Designing a small binder for the P53 and DNA damage-regulated protein of Anaeramoeba flamelloides

This site mixes two kinds of chemistry. Its strands offer backbone groups for hydrogen bonding alongside aromatic and aliphatic side chains, while its helices place charged and polar residues among hydrophobic ones. A binder has to cover the oily surface without stranding polar groups that were previously satisfied by water. All structures and effects on binding below are presumably reasonable guesses from structure prediction, and none was measured.

Target sequence: MDPKVKNYLCNIEQLAEEVLTEKQQIIDFDKKRQSNHESLAKLTKKKKLLENNRKIWLCLGDFFMKVESKKAVELIKTDQKQFDSEIKNLNTSIKKKSQEIFKLQGKANLVAGFNLKPIDQNITRPLKLDK

Starting binder, a 90-residue miniprotein: MFGVDEEEEILVIRFDSRQKEVEERVREEKESATKEELLERIKKAVKEFLSSPVNYELLYEIRALVKILRRRFPLESLDEDLEIFLPPLN

Backbone model:
Amino acid sequence: MDPKVKNYLCNIEQLAEEVLTEKQQIIDFDKKRQSNHESLAKLTKKKKLLENNRKIWLCLGDFFMKVESKKAVELIKTDQKQFDSEIKNLNTSIKKKSQEIFKLQGKANLVAGFNLKPIDQNITRPLKLDK
Amino acid sequence: MFGVDEEEEILVIRFDSRQKEVEERVREEKESATKEELLERIKKAVKEFLSSPVNYELLYEIRALVKILRRRFPLESLDEDLEIFLPPLN
């Protein structure tokens, strides 16, 4: 195998692995974003609790903290903005890496002829989140 | 006070965006702290968080400190004199 073709294929494989990892990260962040959205909806339906700024217990993973309900709302809303930003950055990164994969595949085909199989498009296709 | 069937509600917050960055910094700074130093910092941070506007850096620090405490001192409790509760580990 031509050393240039071997190098192109190694780079394609590495980028494909990174894309798959980043797609999984988007799925994980989106699950957390959906869970927080449900928690925010439950909290905002409790209008007396919010109007009186009564304290609630927040589950923060390993422990619980009793906080004022208005502080809890602001905490959740700010965290949702952070998830939105992280998902946007990952989508941008996936698009850039997908474009690089297609570029490298074209270079490998030119050097080795046209007998290489194209990469699976599911790897380079953007995730469609269920919303 | 701990009563999930009273007028109070339990909400789950799931976030991870900056948590890992803060966890690594806190681990580097506090991994070798004594139990008493960890408890004193946690108590101070919780009091500050509850008495001030929302501060994500402080919340992430509290979470990171609690993780260190639970890993190094799994029998320790925090529920006295604080508005915080550590459920038993499984």

Changed positions always belong to the binder. Each design was built on the best design so far, initially the starting binder, and compared with it.

1. Two loop residues were changed, F to Q at position 15 and P to A at position 53. F15 had rested on target D79, and P53 had grazed target K71. The pair was predicted to be neutral and was not kept. The pose shifted and Q15 found no steady partner, so F15 apparently contributed little in the starting arrangement.

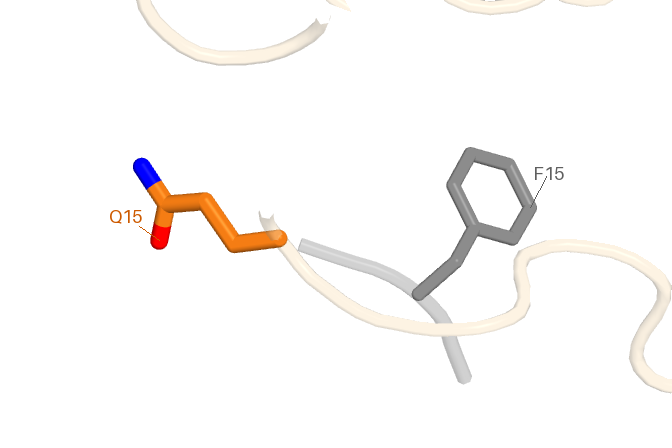
F to Q at position 15, with the old binder laid onto the new pose; close-ups show old side chains in gray, new ones in orange and target residues in blue, though none is near enough here. These views use one predicted model apiece and draw its polar contacts as dashes; the discussion ignores those that don't recur across predictions.

2. The changes were I to N at position 13, P to A at 53, V to F at 66 and I to V at 84. Loop residue I13 had lain against target L58 and I76, P53 near target K71, and both V66 and I84 against target F63. This design was far superior by the score and became the best so far. N13 met a polar helix face, touching target K32 and hydrogen bonding to S35 and N36, which plausibly suited an amide. Binder F66 stayed on target F63, and V84 moved to target M65. No single change could be credited.

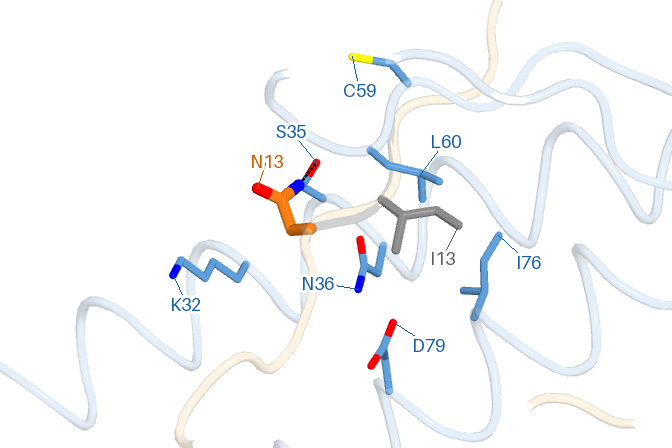
I to N at position 13, with target K32, S35, N36 and I76.

3. This design changed S to N at position 52, V to L at 54, L to N at 59 and F to V at 85. S52 had hydrogen bonded to target K71, V54 and L59 had shared target L75, and F85 had paired with target F64. The set was predicted to be strongly deleterious. No reliable pose emerged, leaving the cause unclear.

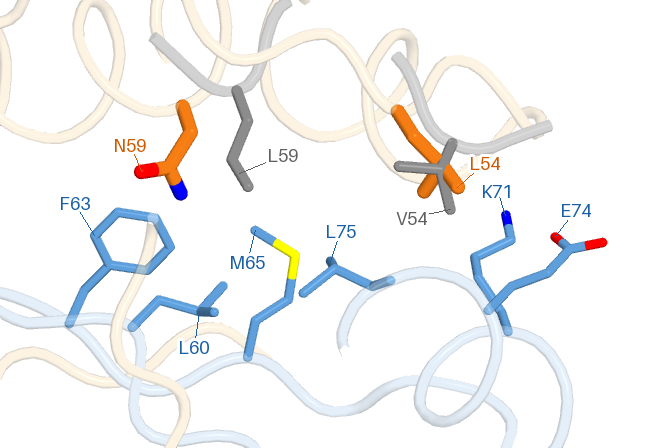
V to L at position 54 and L to N at 59, with target K71, E74 and L75.

4. Three side chains were shortened: F to G at position 15, S to G at 52 and F to A at 85. F15 by now nestled among target F29, Q82, F83 and E86, while S52 and F85 held target K71 and F64. By the score, the result was far inferior. G52 and A85 kept their backbone hydrogen bonds, but G15 left the aromatic patch, a likely cost.

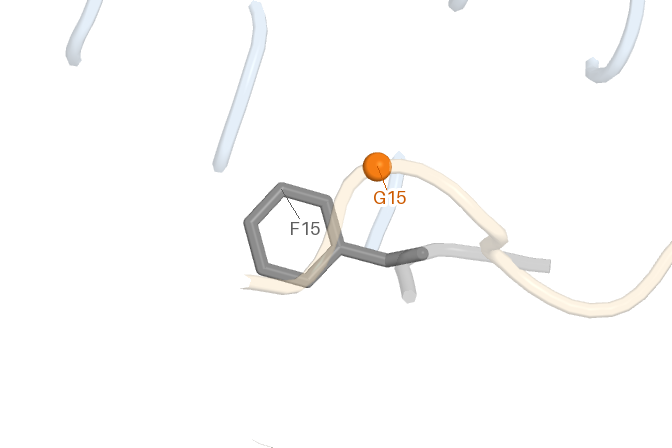
F to G at position 15, with the old binder laid onto the new pose and no target residue near enough to draw.

5. Next came N to A at position 13, F to D at 15, R to V at 63 and E to F at 83. N13 had bonded to target S35, F15 had covered the aromatic patch, and R63 and E83 had formed salt bridges with target D62 and K55. A large deleterious effect was predicted. The S35 bond and both bridges disappeared, and D15 put a charge against target F29 and F83, probably a poor match.

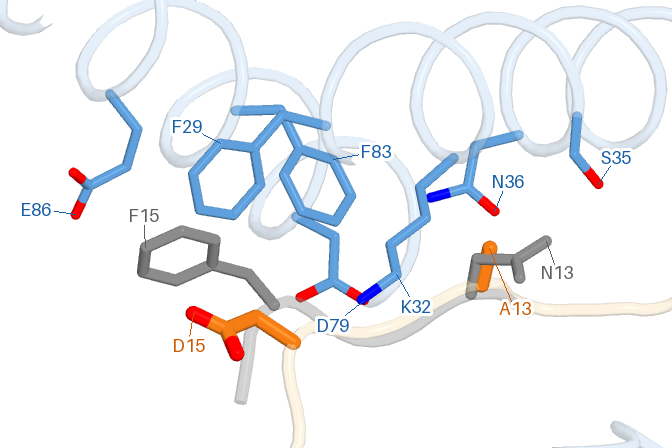
F to D at position 15 and N to A at 13, with target F29, S35, N36 and F83.

6. F to G at position 15 and F to A at 85 were tried as a pair, removing rings that had touched target F29 and F83, and target F64, respectively. The design was far inferior by the score. G15 had no steady contact, while A85 kept its backbone pairing. At least one ring evidently mattered, and the loss in design 4 did not require the change at 52.

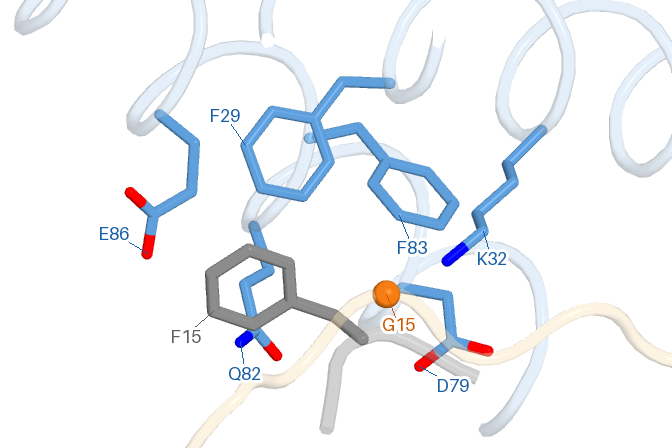
F to G at position 15, with target F29, Q82, F83 and E86.

7. The changes were N to D at position 13, which had bonded to target S35 and N36, and I to V at helix position 62, which had brushed target F63. They were predicted to be deleterious. D13 kept the same contacts and V62 settled onto target F63, so the local contacts did not explain the result.

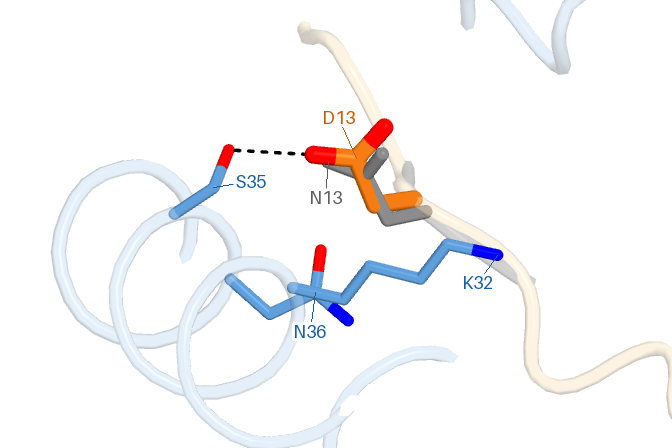
N to D at position 13, with target K32, S35 and N36.

8. This design changed F to E at position 2, L to R at 50, Y to F at 56 and E to L at 83. F2 had no regular partner, L50 had covered target M65 and V67, Y56 had hydrogen bonded to target T78 and D79, and E83 had held target K55 and K66. The prediction was strongly deleterious. F56 kept its packing but lost the hydrogen bonds, and L83 let go of both lysines. R50 bridged to target E68 but approached target K55, where repulsion may have added to the cost.

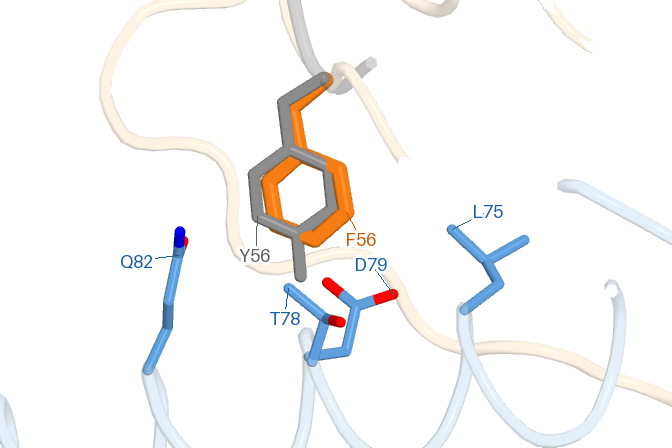
Y to F at position 56, with target L75, T78, D79 and Q82.

9. N to V at position 13 was combined with F to Y at helix position 49. N13 had faced target S35 and N36, and F49 had touched target M65 and K71. This pair was far inferior by the score. V13 moved to the hydrophobic surface of target L58, L60 and I76, suggesting that the loop had slipped, and Y49 lost target K71.

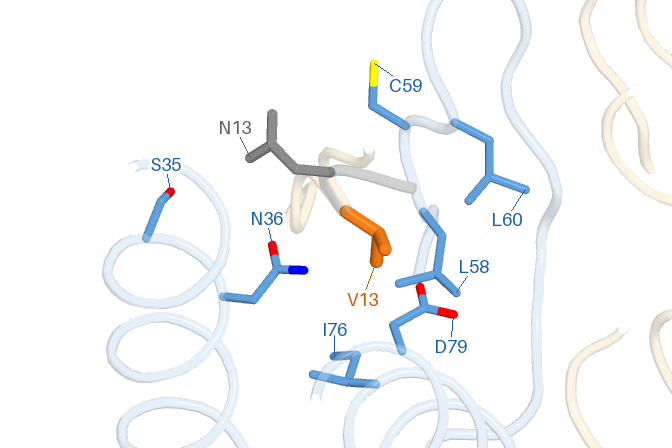
N to V at position 13, with target S35, N36, L58, L60 and I76.

10. The changes were R to L at position 14, V to Y at 54, E to L at 83 and P to Q at 87. Their target partners had been, in order, L60 and D79, E74 and L75, K55 and K66, and F64. Together they were predicted to be strongly deleterious. Two salt bridges vanished, and binder F85 switched its backbone pairing from target F64 to K66, so the strand had probably changed register.

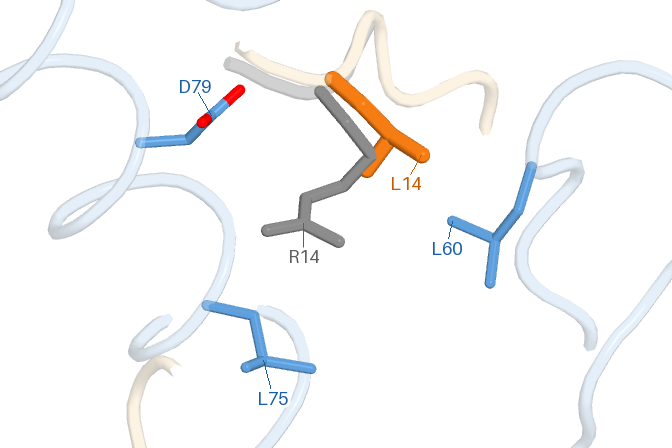
R to L at position 14, with target L60, L75 and D79.

11. Two loop changes followed, L to P at position 11 and E to G at 83. L11 had leaned on target C59, and E83 had bridged to target K55. The design was inferior by the score. Both positions kept their backbone hydrogen bonds but lost those side-chain contacts. Proline may also have constrained the loop awkwardly.

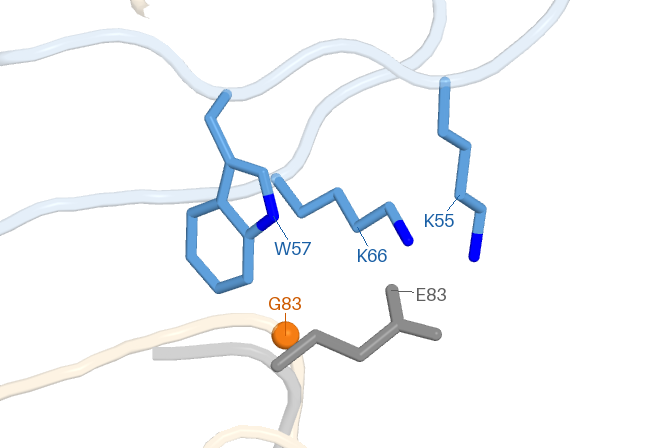
E to G at position 83, with target K55, W57 and K66.

12. This design changed E to R at position 9, V to I at 12, R to A at 14 and F to L at 49. On the target, E9 had touched F64, V12 had lain on L58, L60 and I76, R14 had bridged to D79, and F49 had met M65 and K71. The effect was predicted to be strongly deleterious. Without a dependable pose, the contacts offered no explanation.

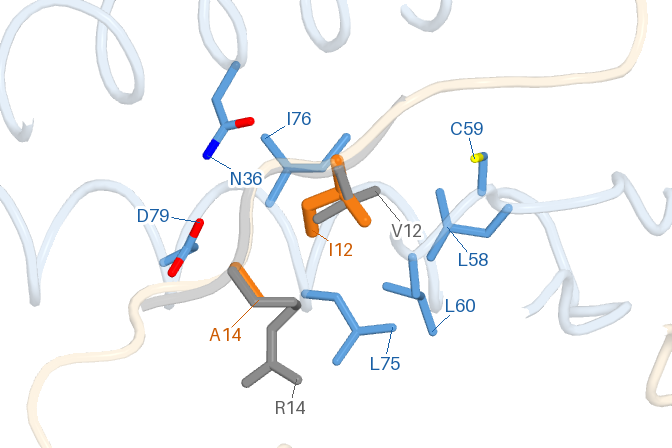
V to I at position 12 and R to A at 14, with target L58, L60, I76 and D79.

13. Two helix residues were changed, L to Q at position 50 and Y to Q at 56. L50 had covered target M65 and V67, and Y56 had stretched from target L75 to Q82. The pair was predicted to be beneficial and gave a new best design so far. Q50 hydrogen bonded to the backbone of target K66, and Q56 to target D79 and Q82. Beside design 8, this suggested that hydrogen bonding mattered more than a ring at position 56.

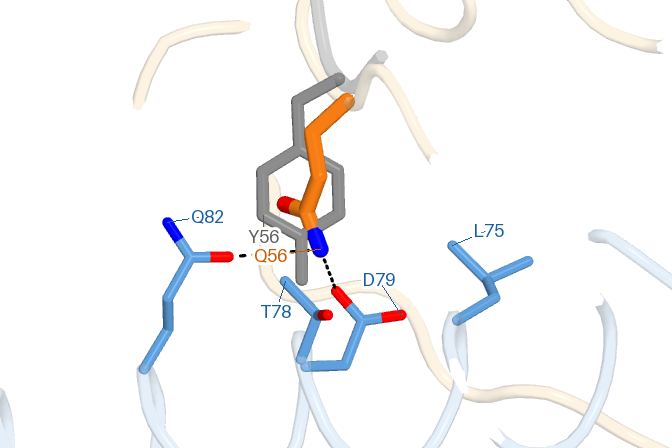
Y to Q at position 56, with target L75, T78, D79 and Q82.

14. The changes were E to A at position 9, E to G at 83 and P to R at 87. E9 had touched target W57 and F64, E83 target K55 and K66, and P87 target F64. The outcome was predicted to be neutral, and the changes were dropped. G83 lost its salt bridge but kept backbone pairing with target K66. Either the bridge was dispensable or new bonds from R87 to target G61 and D62 compensated.

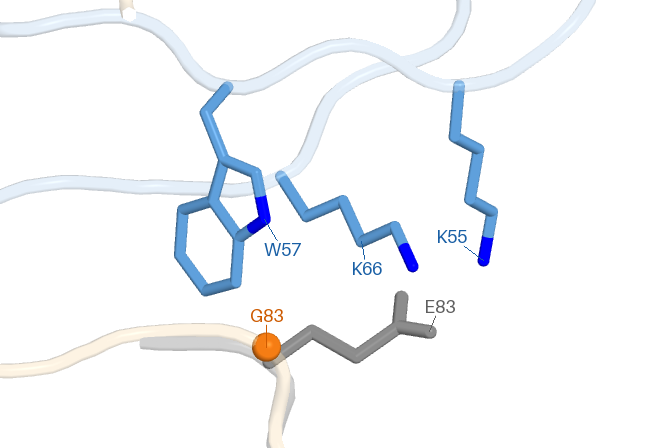
E to G at position 83, with target K55, W57 and K66.

15. This design changed F to L at position 2, E to A at 9 and F to W at 49. F2 and E9 had both touched target W57, and F49 had lain on target M65 and K71. It was superior by the score and was carried forward. W49 also reached target V67 and L75, plausibly because its larger ring covered more hydrophobic surface. L2 lost contact, while binder V4 joined A9 on target W57 and F64.

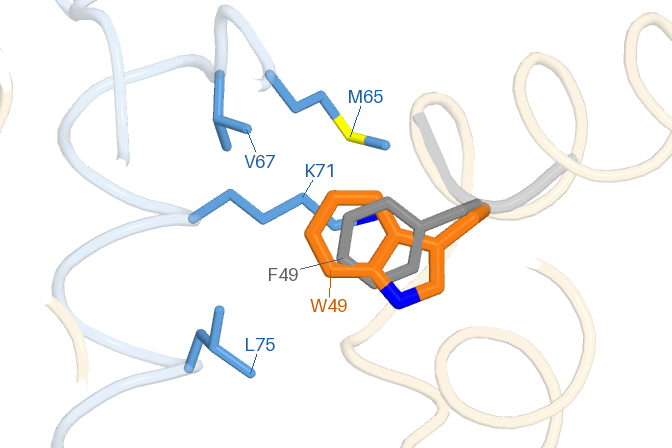
F to W at position 49, with target M65, V67, K71 and L75.

16. W to F at position 49 was paired with F to L at 85. W49 had spanned target M65, V67, K71 and L75, and F85 had covered target W57 and F64. The two changes were predicted to be deleterious. F49 fell short of target L75, while L85 kept its partners. This supported tryptophan at 49 without isolating its effect.

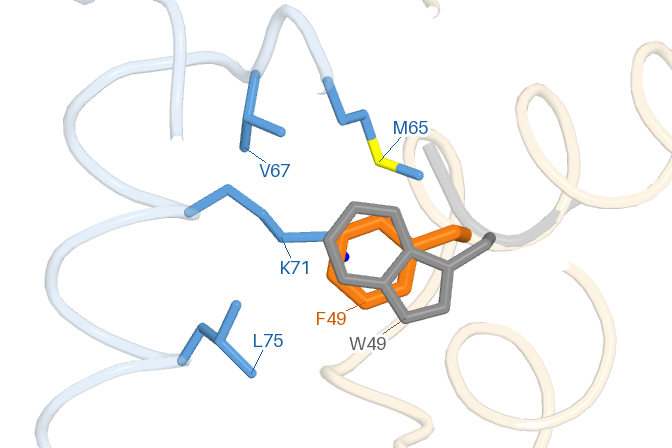
W to F at position 49, with target M65, V67, K71 and L75.

17. Methionine entered three times: V to M at position 12, F to M at 66 and F to M at 85. V12 had sat on target L58, L60 and I76, F66 on target F63, and F85 on target W57 and F64. By the score, the design was inferior. All these contacts survived and M12 added more, so they did not explain the loss. Flexible methionines may have cost more to order.

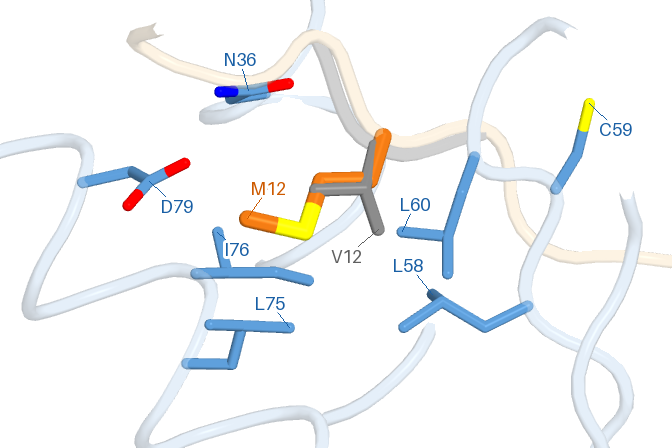
V to M at position 12, with target L58, L60, L75 and I76.

18. The changes were F to I at position 15, R to L at 70 and E to T at 83. F15 had filled the patch around target F29 and F83, R70 had bridged to target D62, and E83 had held target K55 and K66. The set was predicted to be strongly deleterious. I15 no longer reached target F29, L70 had no steady partner, and T83 lost both bridge and backbone pairing. Any of these could have contributed.

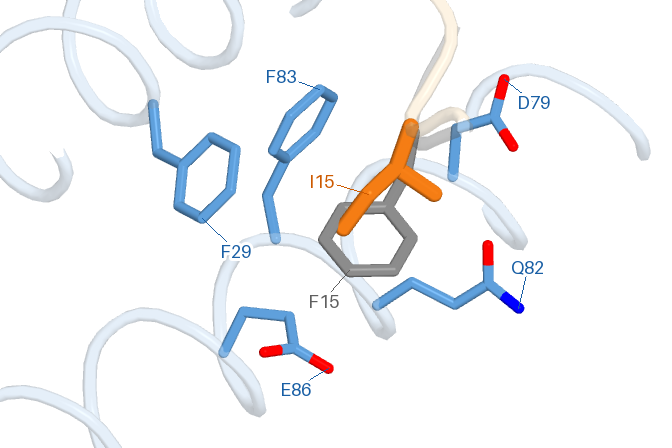
F to I at position 15, with target F29, Q82, F83 and E86.

Design 15 was the best overall, carrying the changes of designs 2, 13 and 15. It was far superior to the start by the score, with a confidently predicted interface.

Final binder: MLGVDEEEAILVNRFDSRQKEVEERVREEKESATKEELLERIKKAVKEWQSSAVNQELLYEIRALFKILRRRFPLESLDEDLEVFLPPLN

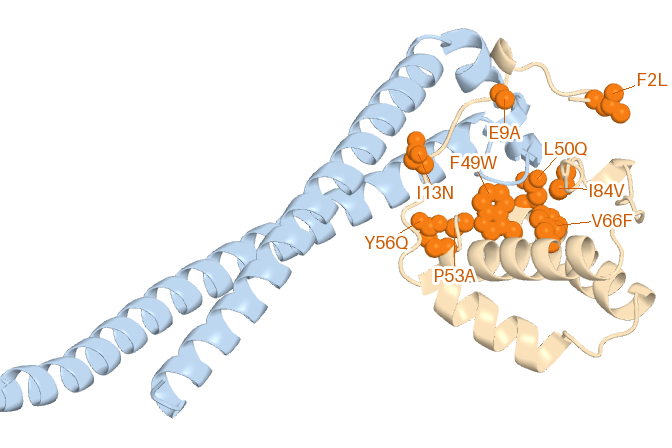
The final complex, with the target in pale blue, the binder in pale orange and side chains that differ from the start as orange spheres.

The predictions favored a binder that paired two loops with the target's strands: binder I10 and V12 with target W57 and C59, and binder E83 and F85 with target K66 and F64. They favored aromatic rings on hydrophobic patches, with binder F15 at target F29 and F83, W49 across target M65, V67 and L75, and F66 and F85 at target F63 and F64. Polar surfaces were best matched by neutral amides at binder positions 13, 50 and 56. Salt bridges from binder R14 to target D79, R63 and R70 to target D62, and E83 to target K55 completed the interface.

The predictions argued against smaller side chains at binder position 15 once it occupied its patch, against replacing N13 or F85, and against changes at 83 that broke its backbone pairing. Because every design combined several changes, these preferences remained inferences about individual positions.